The starting design is an antibody Fv modelled against an ABM domain-containing protein from Actinomycetes, with its loops resting mainly on a helical stretch of the target.

Target sequence: MIIEHADITVTAGREAEFEAAFLRGREVVAKSAGFRWARLVRQVESPTSYLLLIGWETLEAHTVGFRESELFPQWRGIVGEFFAVPPTIVHYESDLTPADEG

Starting design: VH: EVQLVQSGAEVKKPGASVKVSCKASGYTITNHAIHWVRQAPGQGLEWIGGILVAYDKTVYRRKFQGRVTMTADTSTSTVYMELSSLRSEDTAVYYCARSDYQKNALVWGQGTLVTVSS VL: DVQVTQSPSSLSASVGDRVTITCRSSQSHGGLKIPNFLSWYLHKPGKAPQLLIYEASNRASGVPDRFSGSGSGTDFTLTISSLQPEDFATYYCMQSWAVIRTFGQGTKVEIK

The predicted pose of the binder on its target:
Amino acid sequence: MIIEHADITVTAGREAEFEAAFLRGREVVAKSAGFRWARLVRQVESPTSYLLLIGWETLEAHTVGFRESELFPQWRGIVGEFFAVPPTIVHYESDLTPADEG
Amino acid sequence: EVQLVQSGAEVKKPGASVKVSCKASGYTITNHAIHWVRQAPGQGLEWIGGILVAYDKTVYRRKFQGRVTMTADTSTSTVYMELSSLRSEDTAVYYCARSDYQKNALVWGQGTLVTVSS
Amino acid sequence: DVQVTQSPSSLSASVGDRVTITCRSSQSHGGLKIPNFLSWYLHKPGKAPQLLIYEASNRASGVPDRFSGSGSGTDFTLTISSLQPEDFATYYCMQSWAVIRTFGQGTKVEIK
Repeated sequence: MIIEHADITVTAGREAEFEAAFLRGREVVAKSAGFRWARLVRQVESPTSYLLLIGWETLEAHTVGFRESELFPQWRGIVGEFFAVPPTIVHYESDLTPADEG
Repeated sequence: EVQLVQSGAEVKKPGASVKVSCKASGYTITNHAIHWVRQAPGQGLEWIGGILVAYDKTVYRRKFQGRVTMTADTSTSTVYMELSSLRSEDTAVYYCARSDYQKNALVWGQGTLVTVSS
Repeated sequence: DVQVTQSPSSLSASVGDRVTITCRSSQSHGGLKIPNFLSWYLHKPGKAPQLLIYEASNRASGVPDRFSGSGSGTDFTLTISSLQPEDFATYYCMQSWAVIRTFGQGTKVEIK
């Protein structure tokens, strides 16, 4: 499994609109083959900054399957207007942390 | 670094087919789409199509539908474009190009001249 | 298909001139502030196209700062602030918002 890490800065004052748009946009991304889960969290220190984490079965499920599909422009058409700057996207391998026992 | 190395120049007669190769190094070819673009003499850049190697899927511009086939051989990290029923107007330099999802741009091979003449 | 229309088709200029090339897309490329899906290429005969600007305004590595890009939504501009001898070439914009990539028709920059 691959974890997509997207660092998103939202235009100041549009945070609530972005959060609502993300919920609609998540439904689009979830149609993509190899999508596992998505989490969006807001930064405490900078409330216009968000971290979007998406679990993909493989790297190419994101970089090819989603990016080169008609779902990609649908996603960006829903959320893209809220970005103050281009998102920074990187990928992480599977969680190295041992499972918690409780 | 990403490198795309294409096969050498070809001379073909009208009605024949040509198959151009594009060997990739510096990345795993299933992780990125490969696009094909051509430029005829005195013309601009024209997108032909793309191959999603991991999905064994192709997308072709309508103009080329029925004459173009894109394939991949993952064991040799090579993508192919075959254009059939060649005409003189297919004379062009053919480029393979890899998508770059971080920049939303293309990284290009060196090009392959295909000349169609009687 | 997303269409991109480039202007002008050609221009003549002297070394040192400021050159401006425009590209208009039939669809919006991201928000008003984030034009993520438009790139600019320089192309000379016998060479591969060279990426100059990605995401409308970011210079690629090794590209001189006389090259700049701007714009958002549907309207984009490539500017060369002081034309150099090596800049006489054909310039293309490309959209990557849609699955099918489309190029502008090209702008040939010729020596006056």

Residues are numbered sequentially along each chain, not by an antibody scheme. The heavy-chain loops cover target Leu59 through Glu68 and reach His91 on a strand, while the light-chain loops meet target Glu68, Phe72, Pro73 and Arg76. All structures here are predictions, and every outcome is computed from them rather than measured. Each step modifies the running best, initially this design.

## Step 1: CDR-H1 and CDR-L1

Q: Heavy-chain Asn31 lies against target Leu59 and makes a backbone hydrogen bond to Thr63, while light-chain Ile34 has no consistent partner. What comes of heavy-chain p.Asn31Ser / light-chain p.Ile34Val?

A: The variant ranks about level, so the running best stays. Neither new residue is placed reliably, which leaves it unclear why the smaller side chains are tolerated.

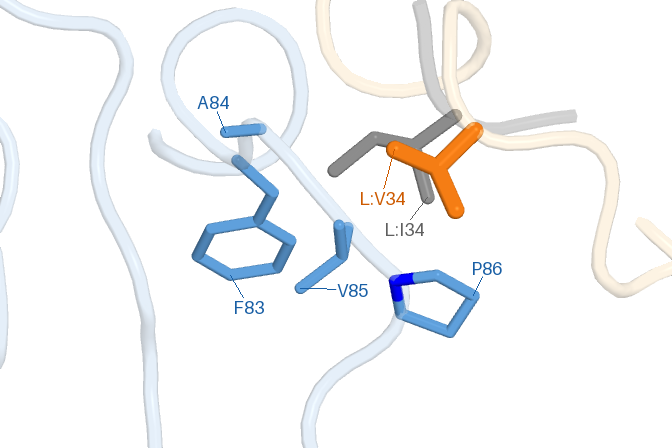
Light-chain p.Ile34Val, with the old side chain in gray, the new one in orange and target Phe83 to Pro86 in blue. Each close-up shows one of several predicted models, with close polar atoms joined by dashes; only those that persist from model to model count as bonds in the text.

## Step 2: Light-chain Leu32

Q: Light-chain Leu32 in CDR-L1 makes no lasting contact with the target. Does swapping in its isomer, p.Leu32Ile, matter?

A: The design ranks higher and becomes the running best. Ile32 also lacks a steady partner, so contacts do not explain the gain. Branching nearer the backbone may influence the loop's shape.

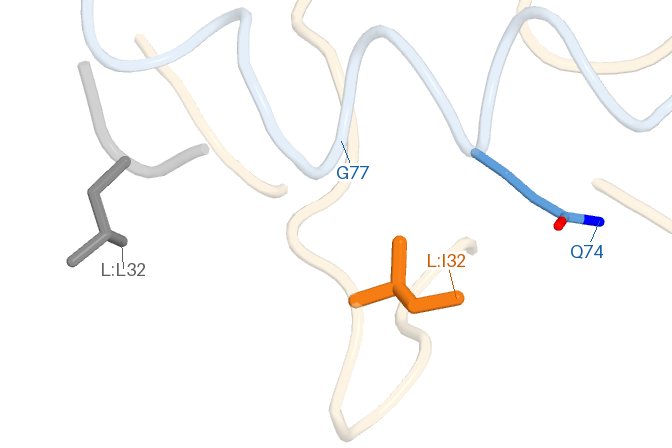
Light-chain p.Leu32Ile near target Gln74 and Gly77, with the old binder laid onto the new pose.

## Step 3: Heavy-chain Tyr101

Q: In CDR-H3, heavy-chain Tyr101 rests against target Thr63 and His91. How does p.Tyr101Gln fare?

A: It is inferior by the score, and tyrosine stays. The glutamine's position is uncertain. A broad, rigid ring probably fills the space between helix and strand better than a flexible amide.

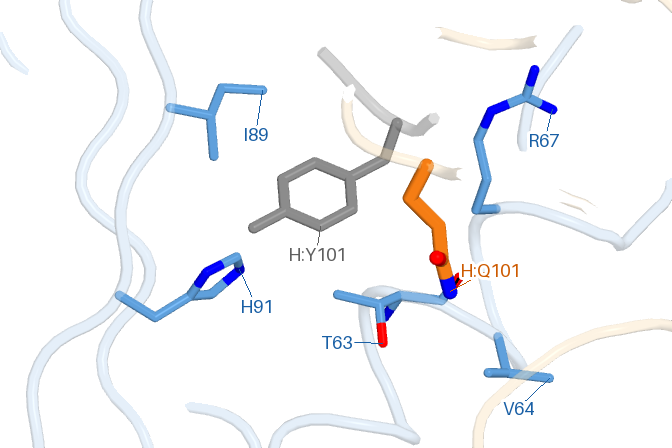
Heavy-chain p.Tyr101Gln among target Thr63, Arg67, Ile89 and His91.

## Step 4: Position 101 in both chains

Q: Heavy-chain Tyr101 touches target Thr63 and His91, and light-chain Arg101 in CDR-L3 forms a salt bridge with target Glu68. What follows from heavy-chain p.Tyr101Asn / light-chain p.Arg101His?

A: The modelled interface deteriorates sharply, and the pair is dropped. Neither replacement has a dependable pose. Asparagine lacks the ring, and histidine is short and mostly neutral, so either could contribute.

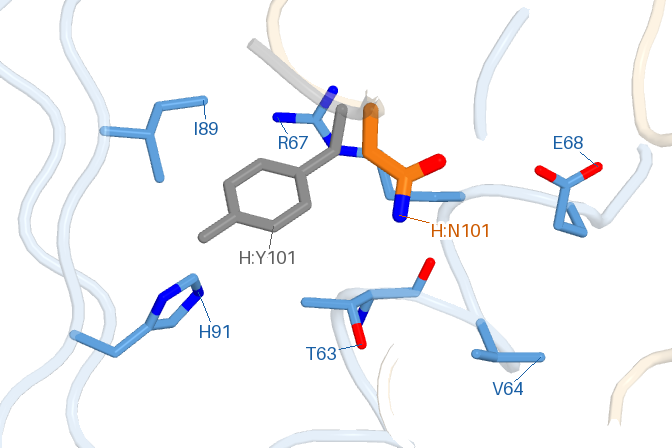
Heavy-chain p.Tyr101Asn laid onto the earlier pose, near target Thr63, Arg67, Ile89 and His91.

## Step 5: Heavy-chain Ala33 and Ser99

Q: Heavy-chain Ala33 in CDR-H1 sits against target Glu68, to which heavy-chain Ser99 in CDR-H3 makes a hydrogen bond. What is the effect of p.Ala33Thr / p.Ser99Ile?

A: The predicted effect is strongly negative, so neither is kept. The new side chains cannot be located with confidence. Both are bulkier and may crowd the glutamate, and isoleucine has no hydroxyl to offer it, but their effects cannot be separated.

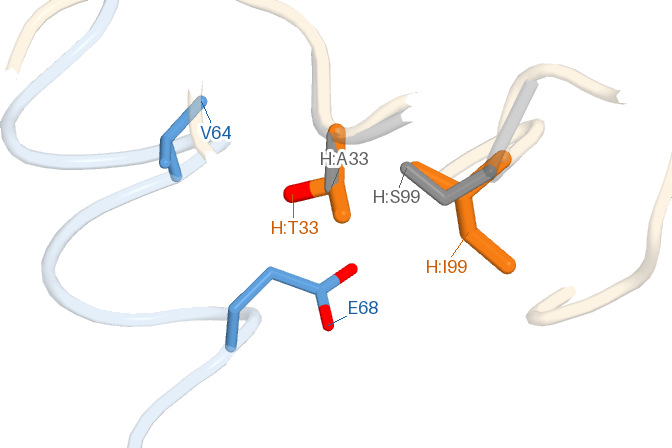
Heavy-chain p.Ala33Thr / p.Ser99Ile superimposed on the earlier pose, with target Val64 and Glu68.

## Step 6: Heavy-chain Lys103

Q: Heavy-chain Lys103 in CDR-H3 has no regular contact with the target. What happens with p.Lys103Arg, which preserves the charge?

A: The variant ranks far higher and takes over as the running best. Arg103 has no steady target contact either, but light-chain Phe37 now meets target Pro73, and light-chain Ala98 meets target Ser69 and Glu70. The effect is plausibly indirect, through the arrangement of neighbouring loops.

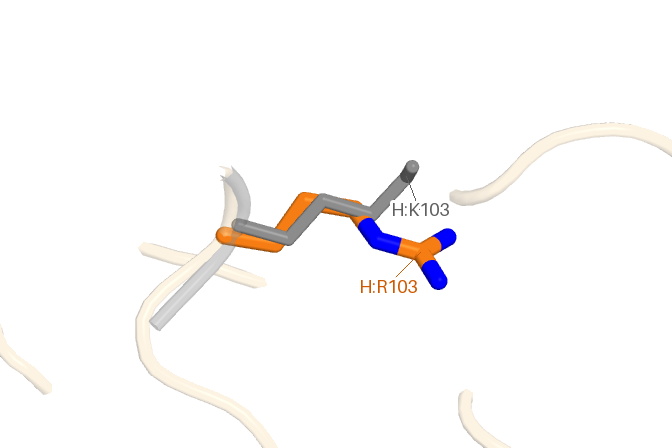
Heavy-chain p.Lys103Arg, with no target residue near enough to be drawn.

## Step 7: Light-chain Ile32

Q: Light-chain Ile32 now grazes target Gln74 and Gly77. How does a return to leucine, p.Ile32Leu, compare?

A: It ranks far lower, so isoleucine remains. Leucine has no well-defined placement. The direction agrees with step 2, and such faint contacts suggest a preference rooted in loop shape.

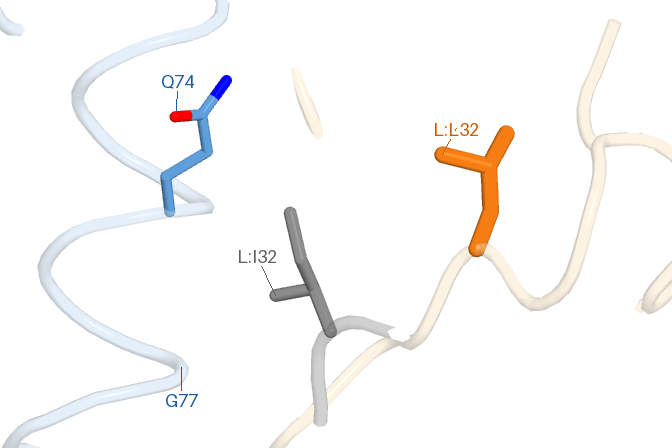
Light-chain p.Ile32Leu overlaid on the earlier pose, beside target Gln74 and Gly77.

## Step 8: Light-chain Arg101

Q: Light-chain Arg101 pairs its charge with target Glu68. What does p.Arg101Ser do?

A: The result is much inferior by the score and is set aside. Serine's pose is unresolved, but a short, neutral side chain cannot form the salt bridge, which likely accounts for the drop.

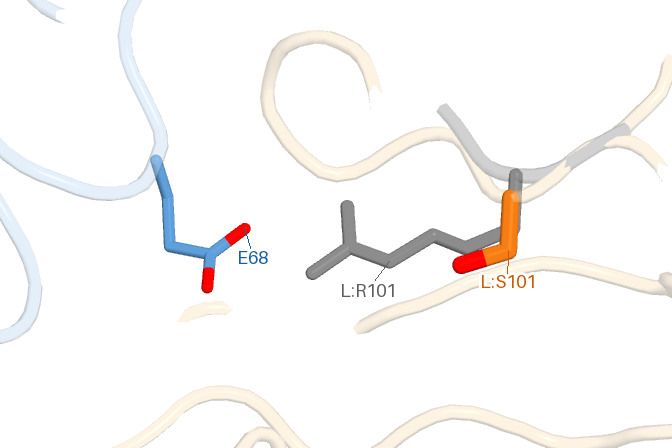
Light-chain p.Arg101Ser laid onto the earlier pose, with target Glu68.

## Step 9: Light-chain Lys33

Q: Light-chain Lys33 in CDR-L1 only brushes target Gly77 and Glu81. How does the hydrophobic substitution p.Lys33Leu rank?

A: It ranks much lower, and lysine is retained. The model gives no trustworthy position for leucine. A positive charge near target Glu81 may be useful even without close contact.

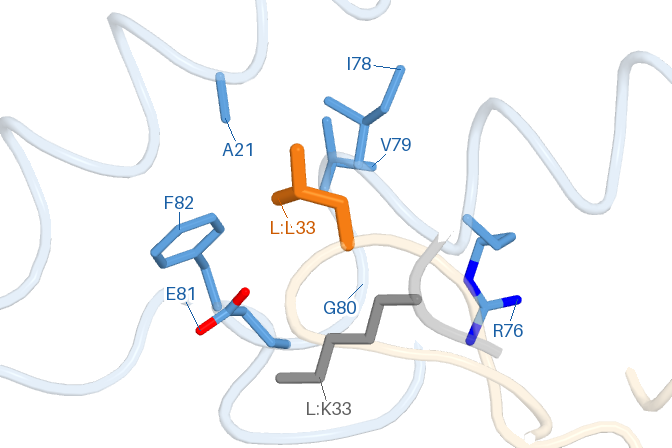
Light-chain p.Lys33Leu with target Ala21 and the stretch from Arg76 to Phe82.

## Step 10: Light-chain Ala98

Q: Light-chain Ala98 in CDR-L3 nestles against target Ser69 and Glu70. What results from placing a positive charge there with p.Ala98Arg?

A: The modelled interface deteriorates greatly, so alanine stays. The pose shifts, and arginine only skims target Glu68 and Glu70. Its bulk apparently outweighs any attraction to those acidic residues.

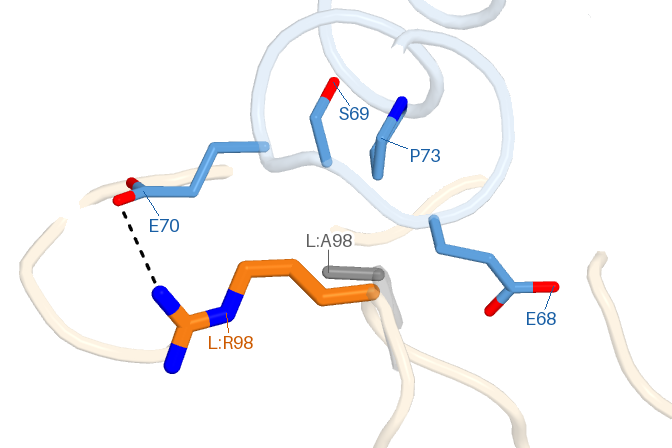
Light-chain p.Ala98Arg beside target Glu68, Ser69, Glu70 and Pro73.

## Step 11: CDR-H3 and CDR-L3

Q: Heavy-chain Gln102 lies against target Ile89 and hydrogen-bonds to its backbone, while light-chain Ala98 touches target Ser69 and Glu70. What about heavy-chain p.Gln102Trp / light-chain p.Ala98His?

A: The pair has a large negative predicted effect and is discarded. Neither ring is confidently placed. Histidine may be too large, as arginine seemed to be, and tryptophan may forfeit the bond to the strand, but the blame cannot be apportioned.

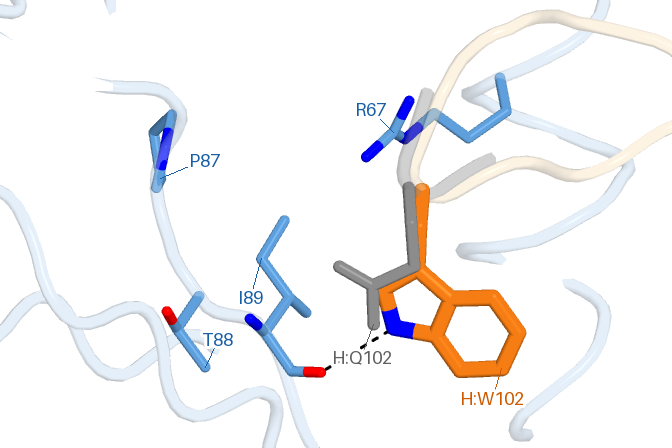
Heavy-chain p.Gln102Trp near target Arg67, Pro87, Thr88 and Ile89.

## Step 12: Light-chain Glu55

Q: From CDR-L2, light-chain Glu55 forms a salt bridge with target Arg76. Where does p.Glu55Val leave the design?

A: It ranks far below the running best, which stands. Valine makes only glancing contact with target Arg76 and Pro86. Light-chain Pro35 loses its packing against target Pro73 and Arg76, and heavy-chain Tyr55 its hydrogen bond to the backbone of target Glu60. The charge pair probably helps seat the whole Fv.

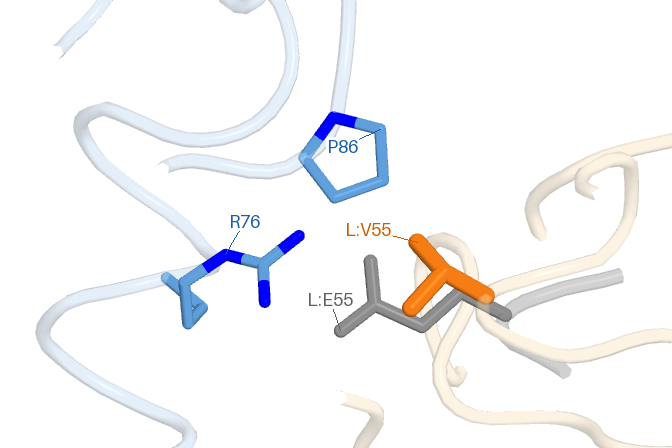
Light-chain p.Glu55Val with target Arg76 and Pro86.

## Step 13: CDR-H1 and CDR-L3

Q: Heavy-chain Ile34 has no persistent target contact, and light-chain Trp97 leans on target Pro73. How does heavy-chain p.Ile34Met / light-chain p.Trp97His turn out?

A: The modelled interface improves, and both substitutions join the running best. His97 keeps the contact with target Pro73 and adds a hydrogen bond to Glu70, while Met34 finds no steady partner. The new bond is a plausible cause, though methionine could also contribute from within the Fv.

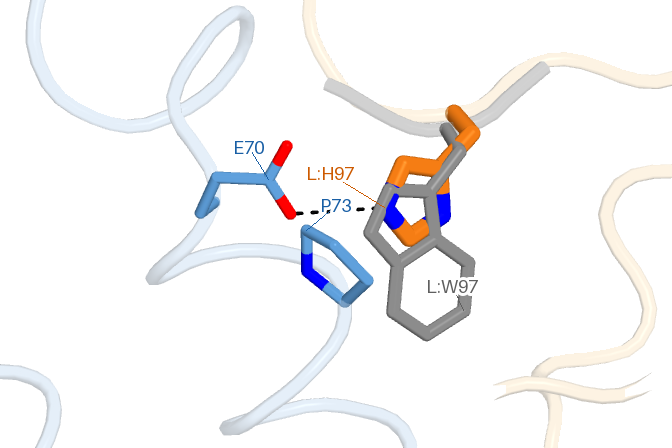
Light-chain p.Trp97His beside target Glu70 and Pro73.

## Step 14: Light-chain Phe37

Q: Light-chain Phe37 in CDR-L1 presses against target Phe72 and Arg76. What does the larger ring of p.Phe37Trp bring?

A: The predicted effect is negative, and phenylalanine is kept. Tryptophan holds the same partners and adds target Pro73, but heavy-chain Asn104 loses touch with target Phe72. The extra bulk may disturb the packing shared by the two chains.

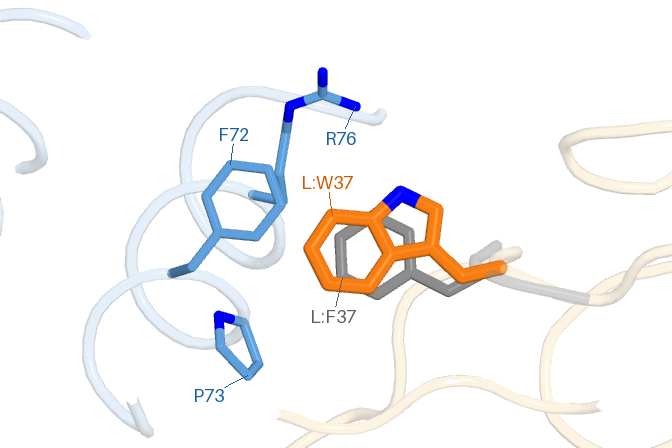
Light-chain p.Phe37Trp against target Phe72, Pro73 and Arg76.

## Step 15: Light-chain His97

Q: Light-chain His97 hydrogen-bonds to target Glu70 and rests on Pro73. How does a full positive charge, p.His97Lys, compare?

A: By the score it is far inferior, so histidine stays. Lysine scarcely reaches target Glu70. Light-chain Pro35 parts from target Arg76, light-chain Ala98 parts from target Glu70, and light-chain Val99 loses its backbone hydrogen bond with target Glu68. The site seems to prefer a ring against the proline, which both histidine and tryptophan supply.

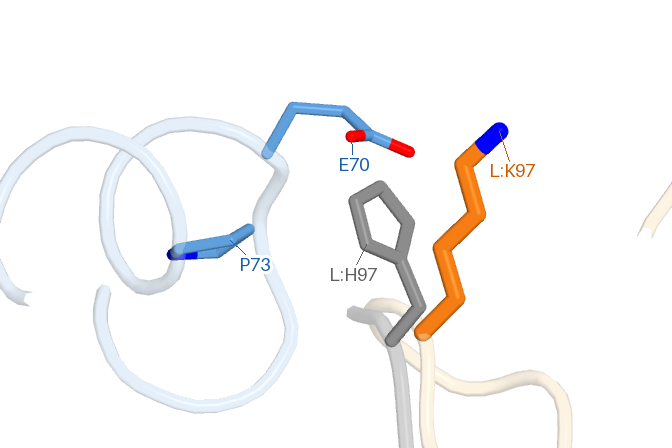
Light-chain p.His97Lys with target Glu70 and Pro73.

## Step 16: Light-chain Arg101 again

Q: Light-chain Arg101 still forms its salt bridge with target Glu68. What happens with p.Arg101Met, which is long but uncharged?

A: The variant ranks far lower and is not carried forward. Methionine has no stable target contact. Light-chain His29 gains contact with target Pro73, but light-chain Pro35 and His97 lose theirs, and Pro35 also leaves target Arg76. Together with the serine and histidine variants, this suggests the position needs charge as well as reach.

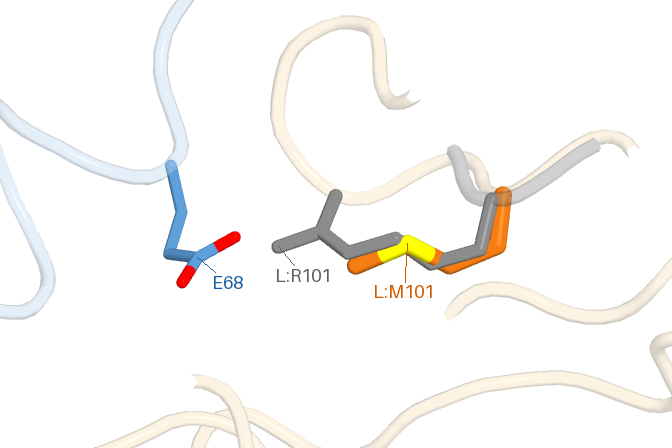
Light-chain p.Arg101Met near target Glu68.

## What the predictions favor

The overall best is the design from step 13, which ranks far higher than the start. It carries heavy-chain p.Ile34Met / p.Lys103Arg and light-chain p.Leu32Ile / p.Trp97His, and its interface is predicted with confidence.

Its sequence: VH: EVQLVQSGAEVKKPGASVKVSCKASGYTITNHAMHWVRQAPGQGLEWIGGILVAYDKTVYRRKFQGRVTMTADTSTSTVYMELSSLRSEDTAVYYCARSDYQRNALVWGQGTLVTVSS VL: DVQVTQSPSSLSASVGDRVTITCRSSQSHGGIKIPNFLSWYLHKPGKAPQLLIYEASNRASGVPDRFSGSGSGTDFTLTISSLQPEDFATYYCMQSHAVIRTFGQGTKVEIK

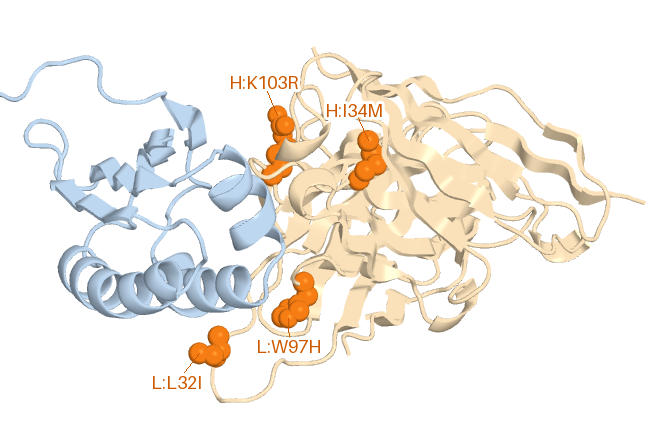
The whole final complex, with the target in pale blue, the binder in pale orange and side chains that differ from the start as orange spheres.

The predictions favor a binder that complements the charges on the target's helices. Target Glu68 is central, taking a salt bridge from light-chain Arg101, a hydrogen bond from heavy-chain Ser99 and close packing from the small heavy-chain Ala33. Target Arg76 calls for an acid at light-chain position 55, and target Glu81 for a base at light-chain position 33, where lysine forms a salt bridge in the final model.

Rings of suitable size carry much of the packing: heavy-chain Tyr101 between helix and strand, light-chain Phe37 on target Phe72 and Arg76, and light-chain His97 at target Glu70 and Pro73. The amide of heavy-chain Gln102 meets the target's strand backbone. Light-chain Ile32 and heavy-chain Arg103 are preferred over close chemical relatives despite little or no direct contact.

The predictions argue against neutralizing the charged partners, trading the rings for flexible side chains, enlarging light-chain Phe37, or adding bulk at light-chain Ala98, even when the added charge looks complementary.